Target, nucleoid-associated protein AUK35_09865 from Pseudomonadota: MNIAKMMQQAKKMQDNMKQMQAELANIEATGEAGGGLVKAVVTGHHQVRSIDIDPSLFTDDDKSLLEDLVAAAVNAGMQKIEETTKAKQKDMMSGMSLPPGFSL

Starting antibody Fv, numbered sequentially along each chain: VH: QVQLVQSGAEVKKPGASVKVSCKASGYTFADYLLNWMRQAPGQGLEWMGWILPLGGYTKYADKFQGRVTFTLDTSISTAYMELSRLRSDDTAVYYCARLDHLDIPSDYWGQGTLVTVSS VL: DVVMTQSPLSLPVTLGQPASISCRSSQSLLDSNGDNPLHWYLQKPGQSPQLLIYKGSNRYSGVPDRFSGSGSGTDFTLKISRVEAEDVGVYYCMQHLNLRFTFGQGTKLEIK

Structure prediction before any mutation:
Amino acid sequence: MNIAKMMQQAKKMQDNMKQMQAELANIEATGEAGGGLVKAVVTGHHQVRSIDIDPSLFTDDDKSLLEDLVAAAVNAGMQKIEETTKAKQKDMMSGMSLPPGFSL
Amino acid sequence: QVQLVQSGAEVKKPGASVKVSCKASGYTFADYLLNWMRQAPGQGLEWMGWILPLGGYTKYADKFQGRVTFTLDTSISTAYMELSRLRSDDTAVYYCARLDHLDIPSDYWGQGTLVTVSS
Amino acid sequence: DVVMTQSPLSLPVTLGQPASISCRSSQSLLDSNGDNPLHWYLQKPGQSPQLLIYKGSNRYSGVPDRFSGSGSGTDFTLKISRVEAEDVGVYYCMQHLNLRFTFGQGTKLEIK
Repeated sequence: MNIAKMMQQAKKMQDNMKQMQAELANIEATGEAGGGLVKAVVTGHHQVRSIDIDPSLFTDDDKSLLEDLVAAAVNAGMQKIEETTKAKQKDMMSGMSLPPGFSL
Repeated sequence: QVQLVQSGAEVKKPGASVKVSCKASGYTFADYLLNWMRQAPGQGLEWMGWILPLGGYTKYADKFQGRVTFTLDTSISTAYMELSRLRSDDTAVYYCARLDHLDIPSDYWGQGTLVTVSS
Repeated sequence: DVVMTQSPLSLPVTLGQPASISCRSSQSLLDSNGDNPLHWYLQKPGQSPQLLIYKGSNRYSGVPDRFSGSGSGTDFTLKISRVEAEDVGVYYCMQHLNLRFTFGQGTKLEIK
């Protein structure tokens, strides 16, 4: 077993993991509620990047409706980003040798 | 595919109430406004209001405020429109519709329900 | 509520000729996004209404390019460059500013 070759493989794995984390940061998903009346863009690091609210919701009488739609849009975005990142992590991990007991 | 299937034709006497059902399928029922319209024979379309199953929020057209009520049975993805104190000029075809005209518009109409009010 | 007024209410037209339908709102429909929530429908005899034009000027999927919409604010126009027999029916404008929907009275298009 060549120690230099083992060190080279370890560095390559470290570089691959750094690249995966960088790719996750660039992944976005859009959650919607009310047929698109509210949209929330969520990132692979579970950050809400933006919220877009249709101007028709800006009325004095609709505060609770607006609040519920925002929450629903964000939750929908969080669910989509989780599904997307899980699928991407699984795909990236399928080409790697993992230690016993390692899991996503 | 999105479908909206309405209950069958009804005949009512003046002063009675009618309840029309609209069963939705092919989409997440909670996420979209469901509109109610009517069309009297030989007349134009008239908006009655909408319901959002998420939270049960409603908006009624001024003309129908106090006579119309929208309700839901979310367990079977069904919306209901009840119109009370019926008059002969309430004779119309009643429609439910999902009318989304945002970035990617989509329009789905129920088949219509004829309600006849006669003495 | 916003009142939508269409003209004409009856539109006899010769096959192959252009047609134009006007819709006027009682208040400006221009929203803070710069969009007009004004849409055009065709109801063919015995059918449910079908969307033709959304947000004033955007052609809905599958709608022939002989249909076009224009206008902003309070004045909107639907044009048919060459009327075909399948275009017979009643045309409605509809708006939903503030999520309150109103239809115009309808324009019945017929072939002379």

All structures and mutation effects here are inferred from computational predictions of the interface, not measured.

## Variant 1

Problem: What do VH Tyr57→His and Leu102→Pro do to the starting design?

Solution: Predicted affinity increases, making this variant the incumbent. His57 gives up hydrogen bonds to the target backbone but keeps one to target Asp68. Pro102 extends its packing from target Gly36 to Leu37 and Asp54. Its rigid ring may help, though neither mutation is tested alone.

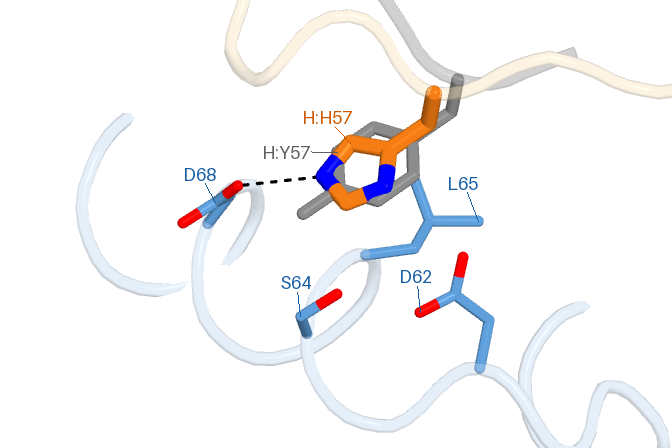
VH Tyr57→His, old side chain gray and new orange, with target Ser64, Leu65 and Asp68 in blue. Dashes in these pictures mark polar contacts in a single prediction; a bond that most other predictions lack is treated as absent in the text.

## Variant 2

Problem: What if VH His57→Tyr accompanies VL Asn33→Tyr?

Solution: Computed binding goes down sharply. Tyr57 regains a hydrogen bond to the target's Ser64 backbone, and Tyr33 adds others to target Asp52 and Ile53. These gains leave the decline unexplained.

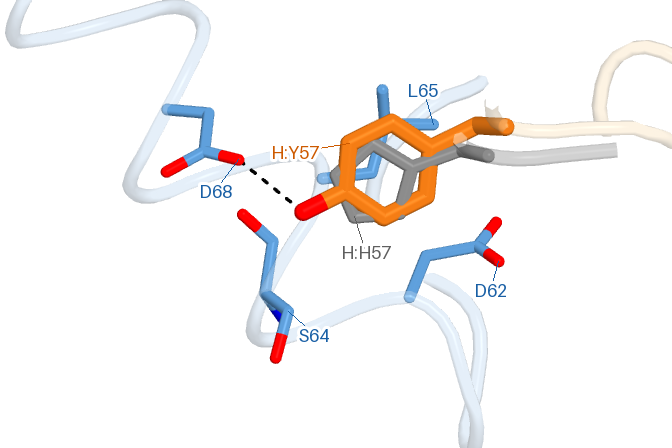
VH His57→Tyr beside target Ser64, Leu65 and Asp68.

## Variant 3

Problem: How do VH Asp103→Leu and VL Leu99→Tyr fare?

Solution: They badly underperform in silico, with no reliable pose. Leucine cannot keep aspartate's salt bridge to target Lys39, and tyrosine may be too bulky beside target Leu37 and Ser56.

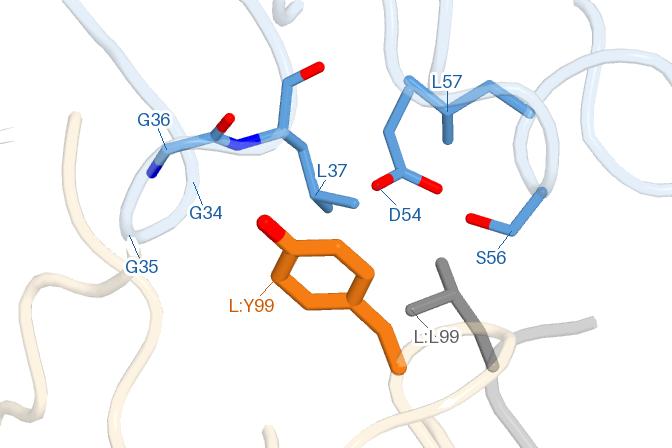
VL Leu99→Tyr near target Leu37 and Ser56.

## Variant 4

Problem: What follows from VH Tyr32→Leu and Leu52→Met?

Solution: Predicted affinity is about unchanged, so the incumbent stays. Leu32 loosens contact with target Gly35, and Met52 trades target Leu69 for Leu65. The salt bridge to target Lys39 also disappears, suggesting it is dispensable here.

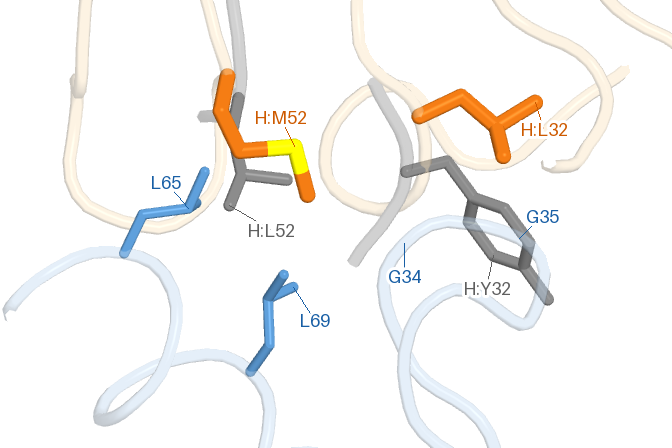
VH Leu52→Met and Tyr32→Leu with target Gly35, Leu65 and Leu69.

## Variant 5

Problem: What about VH Leu33→Trp and His101→Tyr with VL Asn98→Thr and Leu99→Ala?

Solution: The set is predicted to destabilize the complex greatly, and its placement is uncertain. Larger aromatics may crowd target Gly35 and Leu37, while alanine probably sacrifices leucine's packing against target Leu37 and Ser56.

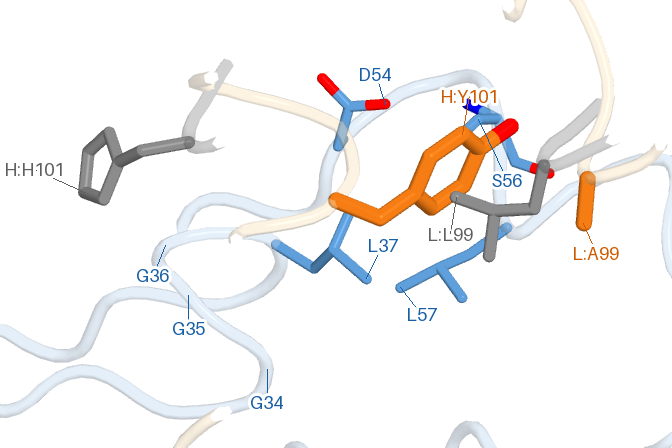
VH His101→Tyr and VL Leu99→Ala overlaid on the incumbent's pose, near target Gly35, Leu37 and Ser56.

## Variant 6

Problem: What comes of VH Leu52→Asn, His101→Gly and Pro102→Ser plus VL Asn33→Val?

Solution: Predicted affinity decreases steeply, and no dependable arrangement emerges. Polar replacements may forfeit packing on target Leu69 and Leu37, and glycine beside serine could leave CDR-H3 too flexible.

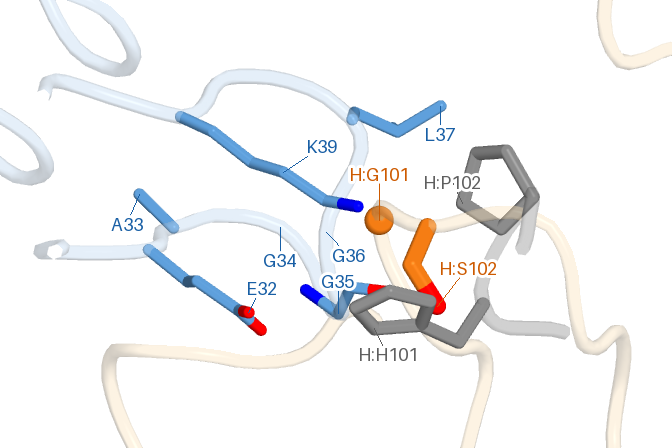
VH Pro102→Ser and His101→Gly overlaid on the incumbent's pose, near target Gly35, Gly36 and Leu37.

## Variant 7

Problem: Does VH Asp100→Glu alter the result?

Solution: Computed binding holds roughly level, and the incumbent remains. Both acids only graze target Gly35. VH Leu54 loses contact with target Asp68 at no evident cost.

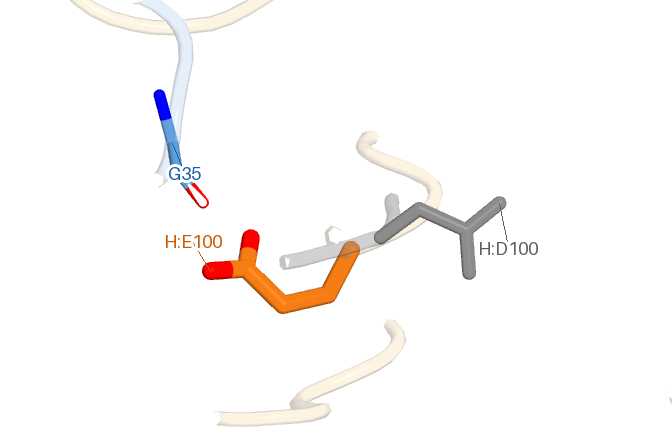
VH Asp100→Glu beside target Gly35.

## Variant 8

Problem: What does VL Leu99→Tyr do alone?

Solution: It underperforms heavily in silico. Tyrosine still meets target Leu37 but loses Ser56, while VL Asp31 and Asn98 lose their packing on target Pro55 and Thr59. The larger ring seems to displace the neighboring loops, and could suffice to explain variant 3.

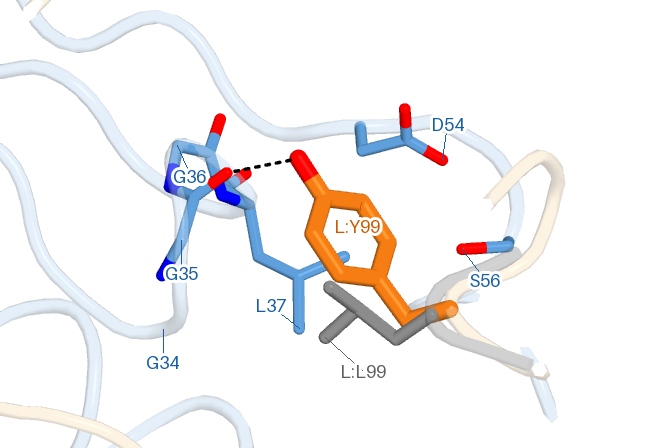
VL Leu99→Tyr near target Leu37 and Ser56, with the incumbent overlaid on the new pose.

## Variant 9

Problem: How do VH Asp31→Gln, Leu54→Asn, His57→Asp and Asp100→Gln perform?

Solution: Computed binding goes down. Asp57 hydrogen-bonds to target Ser64 instead of Asp68, whose nearby negative charge probably repels it. Asn54 also loosens packing there, while contacts at VH 31 and 100 change little.

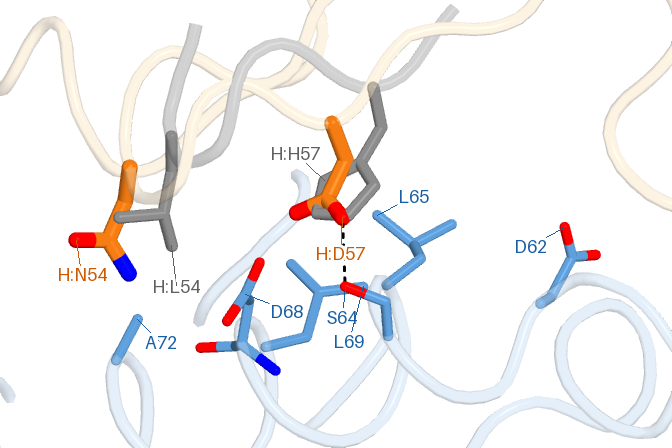
VH His57→Asp and Leu54→Asn with target Ser64, Asp68 and Ala72.

## Variant 10

Problem: What is the effect of VL Asn98→Thr alone?

Solution: Predicted affinity increases, and Thr98 joins the incumbent. Both residues rest against target Thr59, so the contacts give no clear reason; branched threonine may simply fit more snugly.

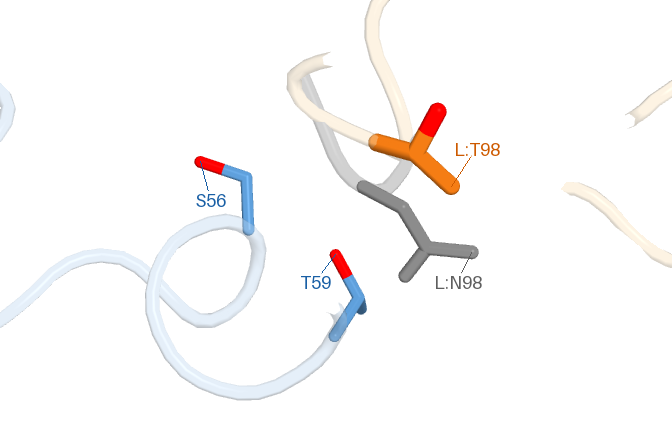
VL Asn98→Thr beside target Ser56 and Thr59.

## Variant 11

Problem: What if VH Tyr32→Leu and Leu33→Gly join VL Ser32→Thr and Leu97→Phe?

Solution: The variant roughly ties in silico and is set aside. Phe97 settles against target Thr59 and VH Leu54 against target Leu69 and Ala72. Lost packing by VH Trp50 and Leu52, and a lost hydrogen bond to target Gly34, may offset this.

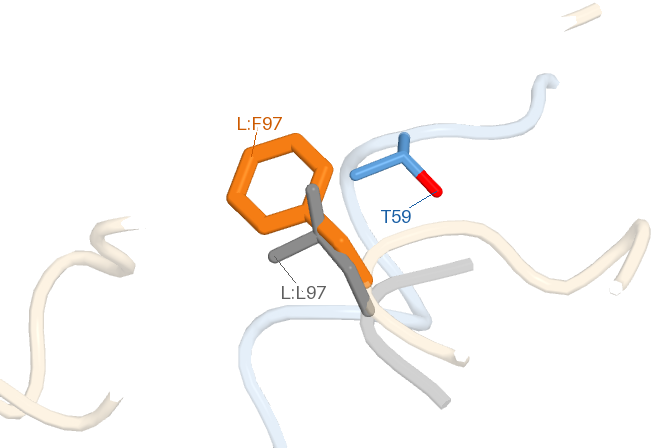
VL Leu97→Phe beside target Thr59.

## Variant 12

Problem: What results from VH His101→Gly with VL Pro37→Arg, His96→Asn and Leu97→Tyr?

Solution: Together they are predicted to stabilize the complex, and all are carried forward. Where proline made no stable contact, Arg37 forms a salt bridge with target Asp54. Tyr97 packs against target Thr59, while Asn96 stays peripheral. Gly101 surrenders histidine's hydrogen bond to target Gly35 and packing on Leu37 and Asp54, possibly making room for arginine. No single mutation can take the credit.

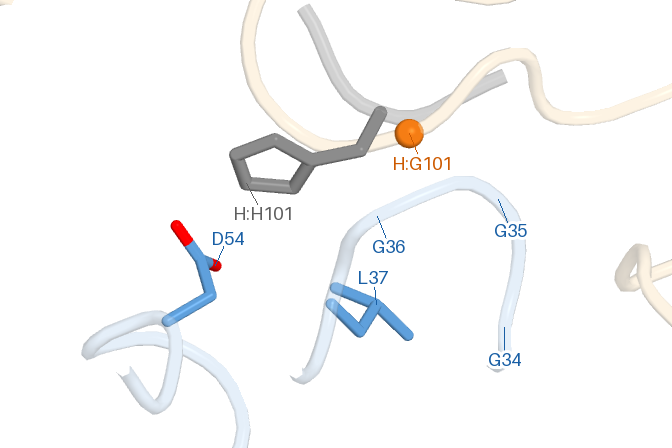
VH His101→Gly near target Gly35, Leu37 and Asp54.

## Variant 13

Problem: How does VH Asp100→Glu behave in this background?

Solution: Predicted affinity scarcely moves, so aspartate stays. The longer acid merely brushes target Gly34 and Gly35, which offer no charged partner.

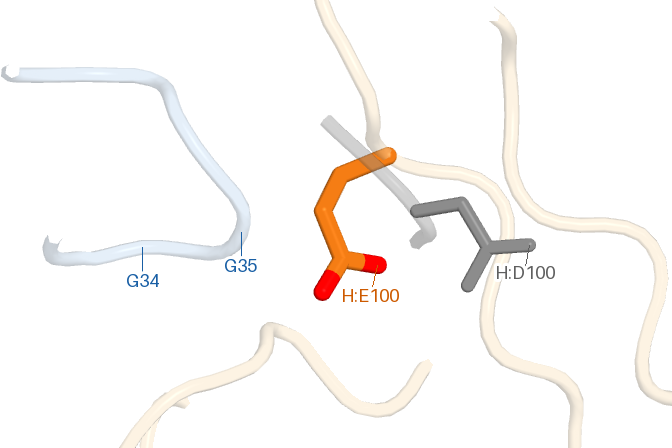
VH Asp100→Glu with target Gly34 and Gly35.

## Variant 14

Problem: What about VH Leu34→Ile, Asp100→Glu and Ser106→Arg with VL Asp35→Asn?

Solution: Computed binding is much the same, and none is kept. VH 100 loses its faint touch on target Gly35; the others lack lasting target contact before and after.

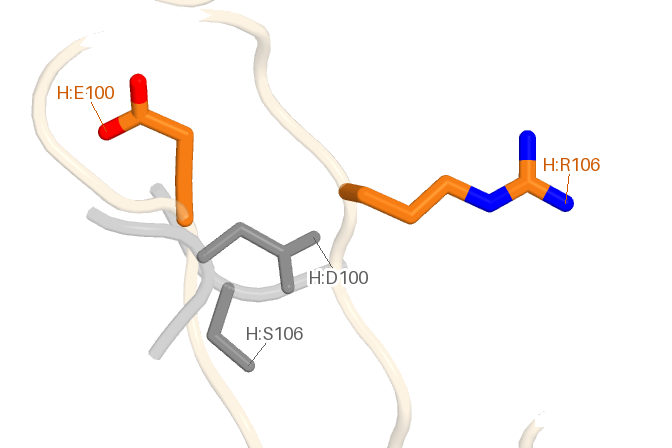
VH Asp100→Glu and Ser106→Arg, with no target residue close enough to draw.

## Variant 15

Problem: What do VL Gly56→Ala and Phe101→Leu do?

Solution: They about match the incumbent in silico without replacing it. Neither position engages the target, although VL Leu99 slips off target Leu57.

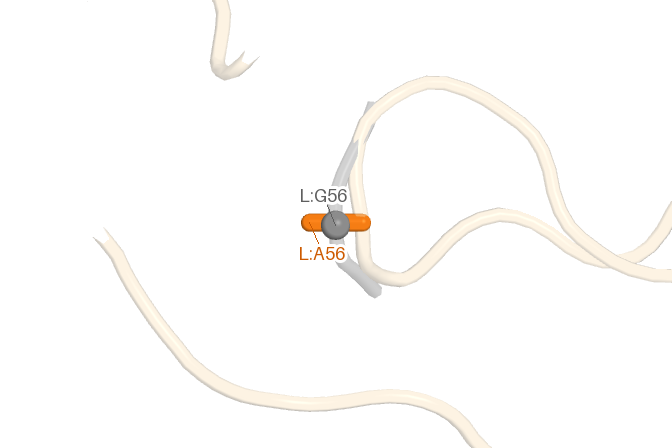
VL Gly56→Ala, with no target residue in drawing range.

## Variant 16

Problem: How do VH Gly55→Tyr and Pro102→Gln fare?

Solution: Predicted affinity stays similar, and the incumbent stands. Tyr55 adds packing against target Asp68. Gln102 exchanges packing on target Leu37 for a hydrogen bond to Asp52, so gains and losses may cancel.

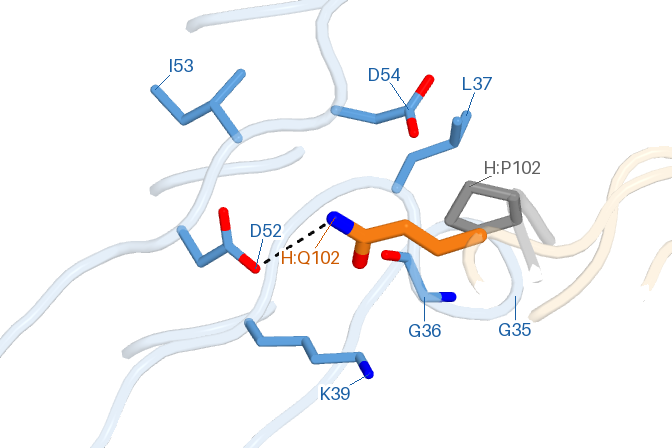
VH Pro102→Gln near target Leu37, Asp52 and Asp54.

## Variant 17

Problem: What does VL Phe101→Leu do by itself?

Solution: Computed binding is essentially unchanged, and phenylalanine stays. Neither side chain holds the target. VH Pro102 and VL Leu99 lose contact with target Asp54 and Leu57, respectively, without apparent penalty.

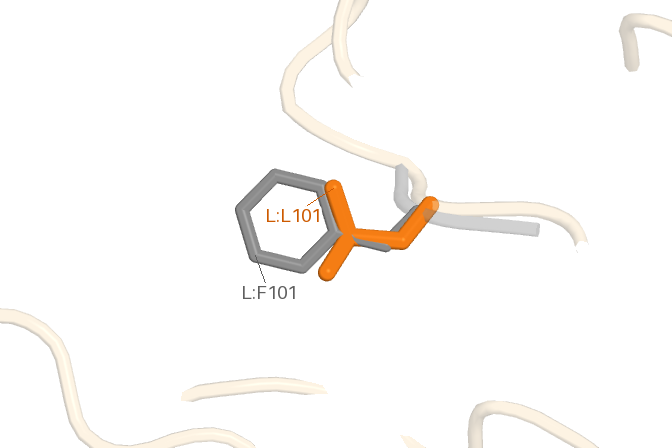
VL Phe101→Leu, with no target residue near enough to show.

## What the target wants

The best design is variant 12: VH: QVQLVQSGAEVKKPGASVKVSCKASGYTFADYLLNWMRQAPGQGLEWMGWILPLGGHTKYADKFQGRVTFTLDTSISTAYMELSRLRSDDTAVYYCARLDGPDIPSDYWGQGTLVTVSS VL: DVVMTQSPLSLPVTLGQPASISCRSSQSLLDSNGDNRLHWYLQKPGQSPQLLIYKGSNRYSGVPDRFSGSGSGTDFTLKISRVEAEDVGVYYCMQNYTLRFTFGQGTKLEIK

It combines the mutations of variants 1, 10 and 12 and far outperforms the start in silico, with moderate confidence in its predicted interface.

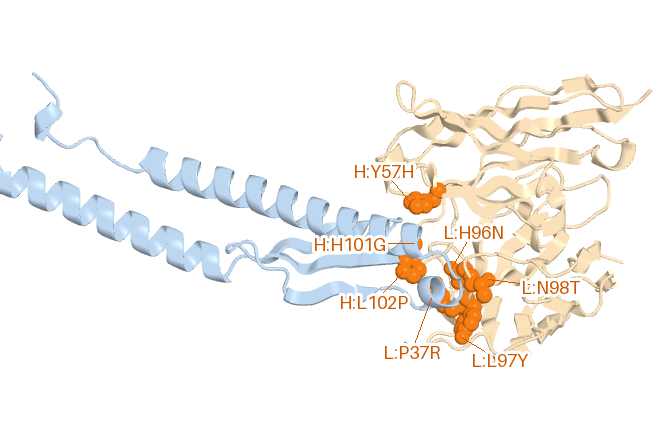
The final complex, target pale blue and binder pale orange, with side chains that differ from the start as orange spheres.

Along the target's Ser64–Ala72 helix, the predictions favor a design with hydrophobic VH Trp50, Leu52 and Leu54, plus a hydrogen-bonding His57 facing target Asp68. The target's Gly34–Gly36 loop meets the VH Asp31 backbone, Tyr32 and Pro102, although glutamine at VH 102 is tolerated alongside Tyr55.

Opposite charges pair VL Arg37 with target Asp54, in the company of a small VH Gly101, and VH Asp103 with target Lys39, a seemingly less essential bridge. Target Ser56–Thr59 is best served by VL Tyr97, Thr98 and an aliphatic Leu99; only threonine's benefit appears as an isolated gain.

The predictions most clearly disfavor tyrosine at VL 99. Combined mutations also caution against an acid at VH 57, paired tyrosines at VH 57 and VL 33, and removing several packing side chains at once. Changes outside the interface offer little, and extra contacts alone do not ensure higher predicted affinity.